Student: The target is tRNA-specific adenosine deaminase, with this sequence: MRELIGHFPKSLITAAIIDKKGKIISISSGNVYPPEKCTDPTAHSEVDAIRKACKKIKSCSLKGHWLYSTFEPCPLCSSAAVWAGVDGIVYSNNPKYRGKEDNWSFIPCQEIIKRSQYLNKTKLHKDFLIDETKHFFLE

The starting binder is: GFFSDYFDAYLFFKSFISRQKKKKLKKAGSKEEREKILKEFEEIMKRVLKKVEKFFKENMLEDQ

This is the structural model for those sequences.
């Protein structure tokens, strides 16, 4: 777990909660880095952004909001967004950055969203701006 | 105004792209290389702006 968390550069994994007007309610790069100082393995960028947004609007519901992430949300983060009731999830995803452990989402975000429609009618937009953001990953 | 409706999201993506531009400019060895990089990122920003506006209009501003 600790070594796996430490493989992601903090500056490349960022998440934001965005309202219907495009206003950014919260931004986070998470709180699991550096791995040797981590005390919360669930403080991923997406989960932390959800927590900050809910605290700011003083609600457990993010209806009317979207989650954007620079990387495909893992099952933890995908489920957190569903429980928060976001209108949708949009993520970028650069295949070259996945490496040999190539899917941090060991259950694809799409599968989580598909199977959770009865809890929340979450929309999903995959690989948003992938051509434009590939420069983030291709030194 | 309606442009302010997604201005924060646009600034978010601009910041990410601008950091990559700075990295490439730092590695450039000539003025010709720098000019090529500047043109490339200008085109990227135009495409990003169009895609962000389209996404927000289709999914956030005109739902239901």
């Amino acid at each position: 777990m600790r070594e796996l968390i430490g493989h992601f550069p903090k500056s490349l994994i960022t998440a934001a909660i965005i309202d219907k007007k495009g206003k950014i309610i919260s931004i986070s790069s998470g709180n699991v880095y550096p791995p040797e100082k981590c005390t919360d393995p669930t403080a991923h960028s997406e989960v932390d952004a959800i927590r900050k947004a809910c605290k700011k609007i003083k609600s457990c519901s993010l209806k009317g909001h979207w989650l954007y992430s620079t990387f495909e949300p893992c099952p933890l983060c995908s489920s957190a967004a569903v429980w928060a009731g976001v209108d949708g999830i949009v993520y970028s995803n650069n295949p070259k950055y996945r490496g040999k452990e190539d899917n941090w989402s060991f259950i694809p975000c799409q599968e989580i969203i598909k199977r959770s429609q009865y809890l929340n009618k979450t929309k999903l937009h995959k690989d948003f701006l992938i051509d434009e953001t590939k420069h983030f990953f291709l030194e | 105004g309606f442009f302010s409706d997604y201005f924060d999201a646009y600034l978010f993506f601009k910041s990410f792209i601008s950091r990559q531009k700075k990295k490439k400019l730092k590695k450039a060895g000539s003025k010709e290389e720098r000019e090529k990089i500047l043109k490339e990122f200008e085109e990227i920003m135009k495409r990003v702006l169009k895609k962000v506006e389209k996404f927000f209009k289709e999914n956030m501003l005109e739902d239901q």

Tutor: Every structure and outcome here is a prediction, with no affinity measurement behind it.

Student: What does D5N/E43K do, with one substitution in each of the binder's helices?

Tutor: The starting binder has no reliable placement on the target, so neither D5 nor E43 has known partners. The design is about level with it by the score. Removing two negative charges and adding a positive one leaves the placement unresolved, and the start remains the parent.

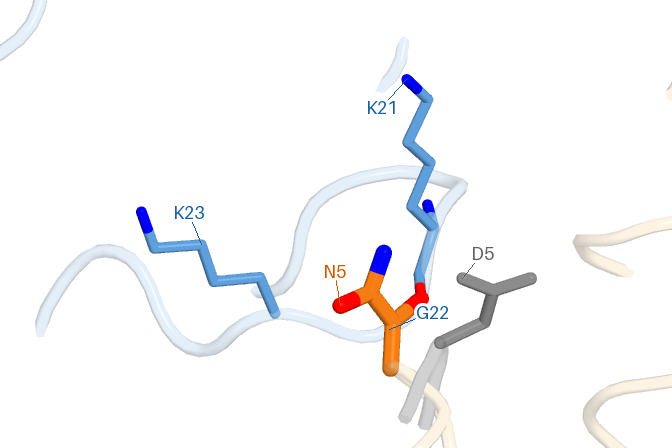
D5N near target K21, G22 and K23, with the old side chain gray, the new one orange and target residues blue. Each close-up shows one of several predicted models, with close polar atoms joined by dashes; the description keeps to bonds found in a majority of the models.

Student: What about Q20H, in the first helix, where the glutamine also has no defined contacts?

Tutor: This design is predicted to bind better and becomes the parent. The binder now settles into a credible position, with H20 against F136 in a target helix. Histidine's flat ring plausibly suits that aromatic neighbor better than a flexible amide does.

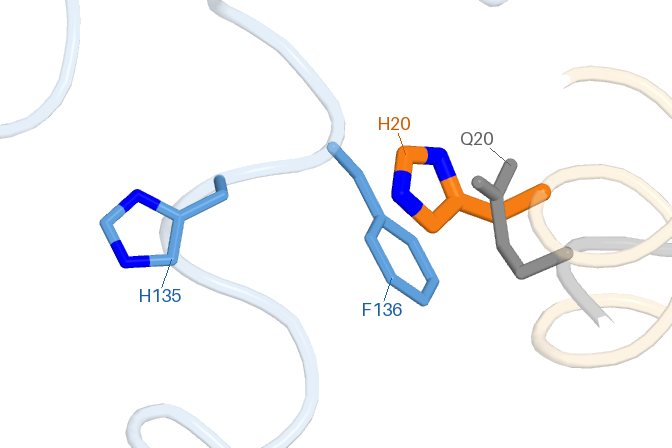
Q20H beside target H135 and F136.

Student: How does Y6F/V48I fare?

Tutor: Binder Y6, in the first helix, grazes target K21 and G22, while V48, in the second, rests on target L129 and E132. The calculation disfavors the pair, and the placement becomes uncertain again. Either the missing hydroxyl or the bulkier isoleucine could be responsible, so neither is kept.

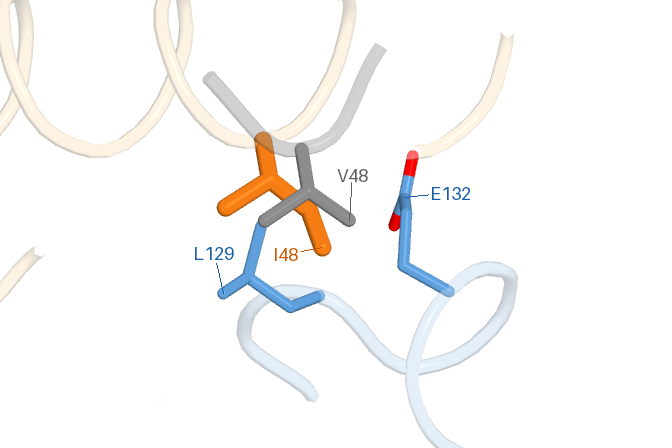
V48I with target L129 and E132.

Student: And I17M/Q64E?

Tutor: Binder I17 lies against target F136, and Q64, at the binder's tail, has no lasting contact. The result is inferior by the score, with no dependable binding position. A flexible methionine may support F136 less well than a branched isoleucine, but the added charge at the tail could also matter.

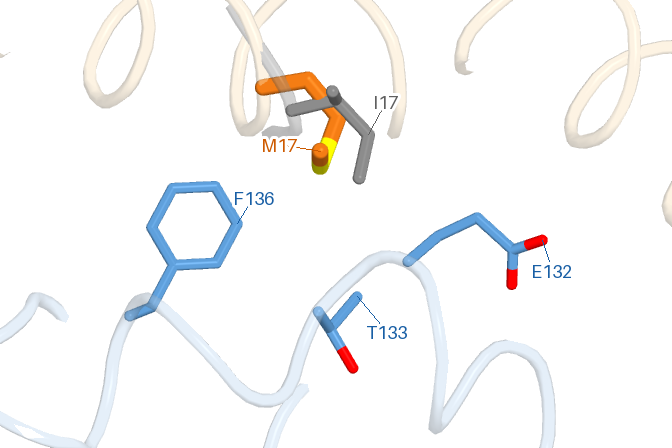
I17M near target E132, T133 and F136.

Student: What happens with D8E/F13Y, both in the first helix?

Tutor: Binder D8 sits against target K23 and I24, hydrogen bonding to the I24 backbone, and F13 contacts target Y68, F128 and L129. The calculation favors this design, making it the parent.

Both new residues keep the same partners, but their surroundings shift. Binder F12 trades target I24 for A15, binder F41 and F55 reach target F136 and Y68 respectively, and binder N59 leaves target W66. The helices may be seated better, though neither substitution can take the credit alone.

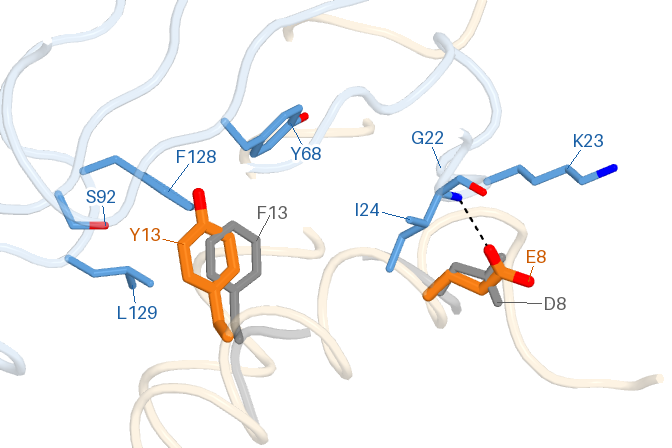
D8E/F13Y with target K23, I24, Y68, F128 and L129.

Student: Binder Y13 now touches target Y68, F128 and L129. What does Y13W do there?

Tutor: It is predicted to bind far better and is carried forward. W13 keeps those partners and extends to target S69, V90 and S92. The larger indole probably fills space over the target's strands that tyrosine leaves open.

Binder A9, F12 and N59 also pick up target Y68, S69 and W66 respectively, while binder F41 loses target F136 and V48 loses target E132.

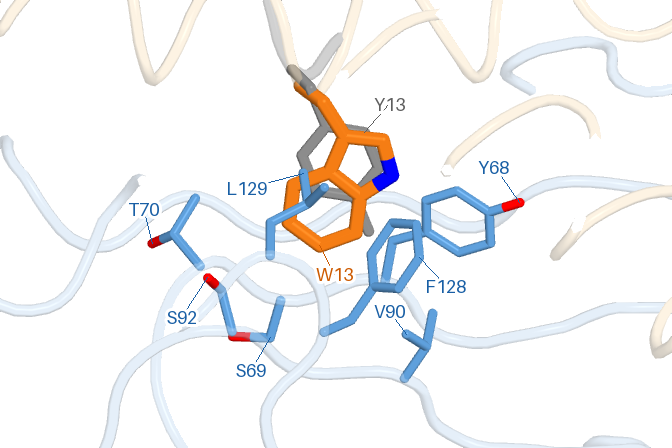
Y13W among target Y68, S69, V90, S92, F128 and L129.

Student: How about D5S/F55H?

Tutor: Binder D5 forms a backbone-to-backbone hydrogen bond with target G22. F55, in the second helix, lies among target W66, Y68, V90, H125 and F128. This design is inferior by the score, so the parent stands.

S5 preserves the backbone bond. H55 gains a hydrogen bond to target H125 but loses Y68, and binder F12, R19 and K51 lose contacts with target S69, T14 and E132 respectively. A smaller, polar ring may suit this largely hydrophobic patch poorly, although the serine's share is unknown.

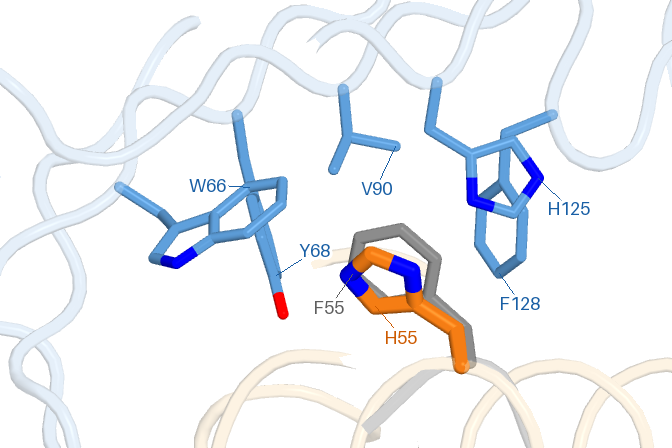
F55H with target W66, Y68, V90, H125 and F128.

Student: What comes of R19P/K51M?

Tutor: Binder R19, in the first helix, hydrogen bonds to target T14 and the S11 backbone. K51, in the second, lies along target F128 and L129 and forms a salt bridge with E132. Predicted binding is far worse, and the model no longer places the binder with confidence.

Proline cannot supply arginine's hydrogen bonds and may disrupt the helix, while methionine cannot form a salt bridge. Either could explain the drop, and both are discarded.

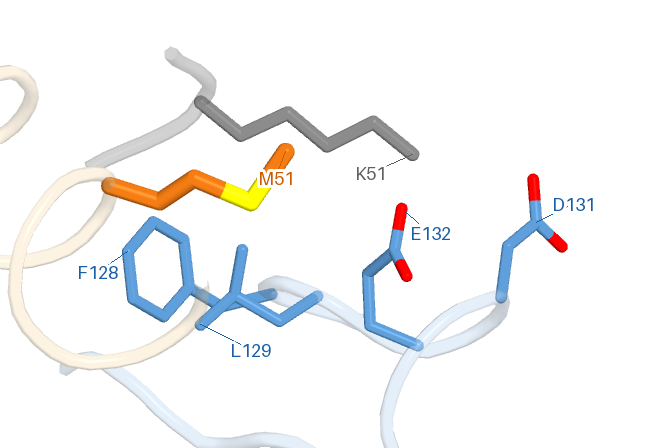
K51M near target F128, L129, D131 and E132.

Student: And D5S/A9P, near the beginning of the first helix?

Tutor: The backbones of binder D5 and A9 both hydrogen bond to target G22, and A9 also touches target Y68. The design is superior by the score and becomes the parent.

Both hydrogen bonds disappear, S5 only brushes target K21 and G22, and binder F55 loses target Y68. P9, however, nestles against target I18, G22 and Y68. Proline is easier to accommodate near a helix's beginning, and its ring may fill this nonpolar spot. Since D5S appears in both a losing and a winning pair, proline is the likelier cause, though it is not tested alone.

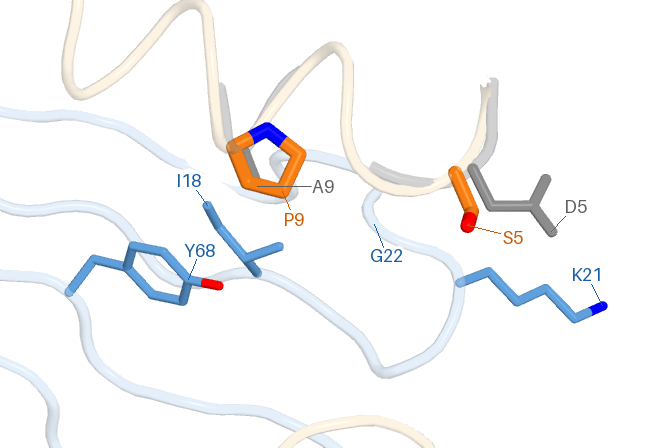
D5S/A9P beside target I18, K21, G22 and Y68.

Student: Binder F16, in the first helix, contacts target T70, T133, F136 and F137. What does F16M do?

Tutor: The calculation shows no real preference, and the parent stays. M16 keeps all but F137, and binder R19 loses its hydrogen bond to target T14. A flexible hydrophobic chain apparently covers enough of this site to stand in for the ring.

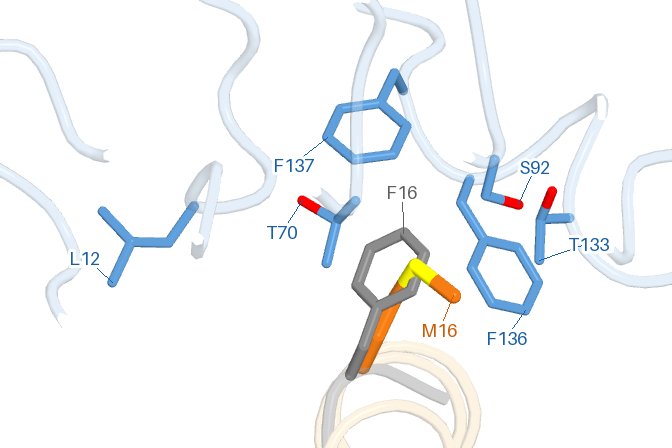
F16M with target T70, T133, F136 and F137.

Student: What if it is combined with a second-helix substitution, as F16M/N59V?

Tutor: The parent's F16 has those same partners, and its N59 leans on target W66. Predicted binding is essentially unchanged, so neither is adopted. M16 again misses target F137, and V59 stays on W66. Binder S4 and S5 engage target K21, and V48 regains target E132, but these extra contacts bring no clear benefit.

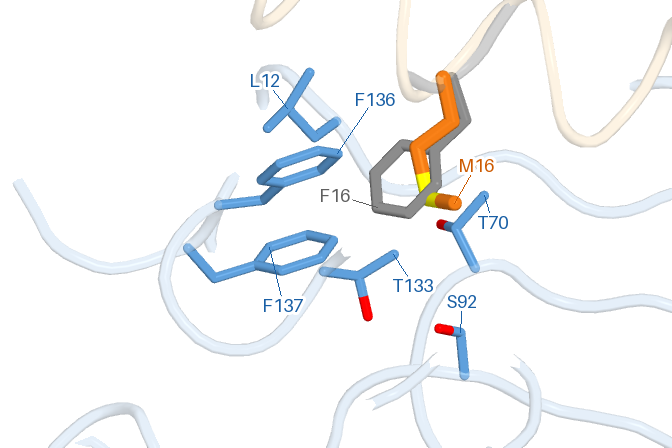
F16M, from the paired design, with target T70, T133, F136 and F137.

Student: How does V52I/F55Y turn out, with both in the second helix?

Tutor: Binder V52 touches target F128, and F55 contacts target W66, V90, H125 and F128. The calculation strongly disfavors this design.

I52 still meets F128, but Y55 loses W66. Binder P9 and M60 both leave target I18, and K51 leaves target F128. New contacts, including a salt bridge from binder K51 to target D131, do not compensate. The added bulk may push the helix out of place, though either substitution could be the cause.

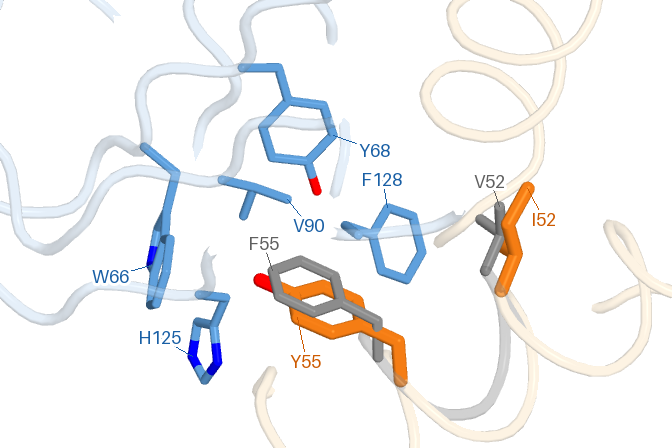
V52I/F55Y with target W66, Y68, V90, H125 and F128.

Student: What about N59V alone, where the asparagine rests on target W66?

Tutor: It roughly ties with the parent by the score and is not kept. V59 retains W66, while binder F55 reaches target Y68 and L61 reaches target K20. This position seems to accept a small side chain whether polar or nonpolar.

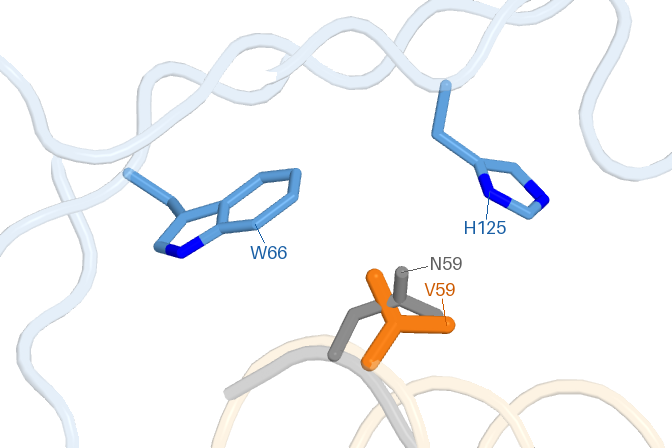
N59V near target W66 and H125.

Student: And E40R, in the second helix, where the glutamate has no persistent target contact?

Tutor: The design is predicted to bind about as well as the parent, which remains in place. R40 finds no steady partner either, so the charge reversal probably lies too far from the target to matter.

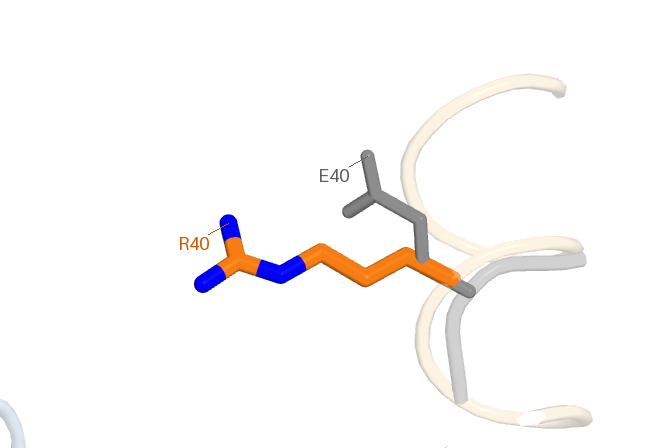
E40R, with no target residue close enough to be drawn.

Student: What does F16Y do to the ring that meets target T70, T133, F136 and F137?

Tutor: The calculation rates it about even, leaving the parent unchanged. Like methionine, tyrosine keeps all but F137. That contact appears dispensable, and the hydroxyl offers no evident advantage.

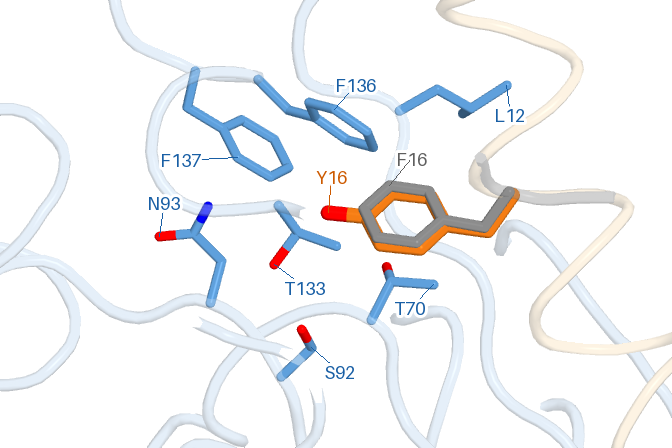
F16Y with target T70, T133, F136 and F137.

Student: Binder V48 touches target L129. How does V48Q fare?

Tutor: It is predicted to bind worse and is dropped. Q48 still touches L129, and binder F16 gains target L12, so the contacts alone do not explain the decline. A longer, polar side chain may be a poorer match for leucine than compact valine is.

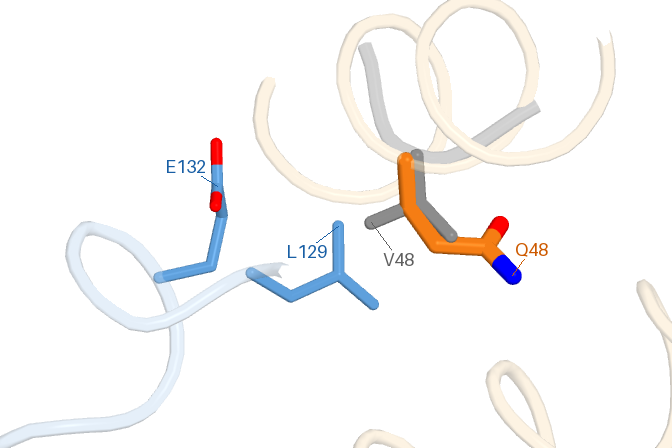
V48Q near target L129 and E132.

Student: Which design is best overall?

Tutor: The one carrying D5S/D8E/A9P/F13W/Q20H. It is far superior to the start by the score and has a confidently predicted interface. Its sequence is: GFFSSYFEPYLFWKSFISRHKKKKLKKAGSKEEREKILKEFEEIMKRVLKKVEKFFKENMLEDQ

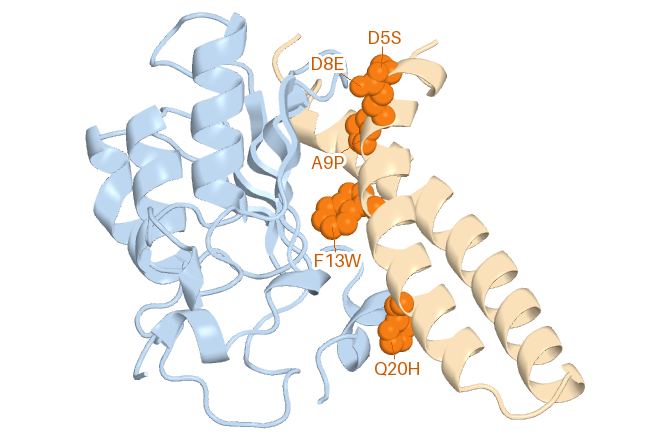
The final complex, with the target pale blue, the binder pale orange and side chains that differ from the start as orange spheres.

Student: So what does this target want from a binder?

Tutor: The predictions favor two helices presenting a broad hydrophobic face. On the first, the clearest preference is tryptophan at 13, spanning target Y68, V90, F128 and L129. Binder F12 covers the neighboring surface around target A15 and Y68, P9 fits beside target I18, and I17 and H20 meet target F136. Position 16 accepts phenylalanine, methionine or tyrosine.

On the second helix, the favored design has compact valines at 48 and 52 against target L129 and F128, with F55 and M60 beside target W66. Position 59 tolerates asparagine or valine, and the charge at 40 matters little.

Polar contacts border this face. Binder E8 hydrogen bonds to the target's I24 backbone, and R19 to target S11 and T14. Binder R47 and K51 pair with target E132, and E62 with target K123.

The predictions argue against glutamine at 48. Less certainly, because these substitutions come in pairs, they discourage polar rings at 55, extra bulk at 48 or 52, methionine at 17, and giving up R19 and K51.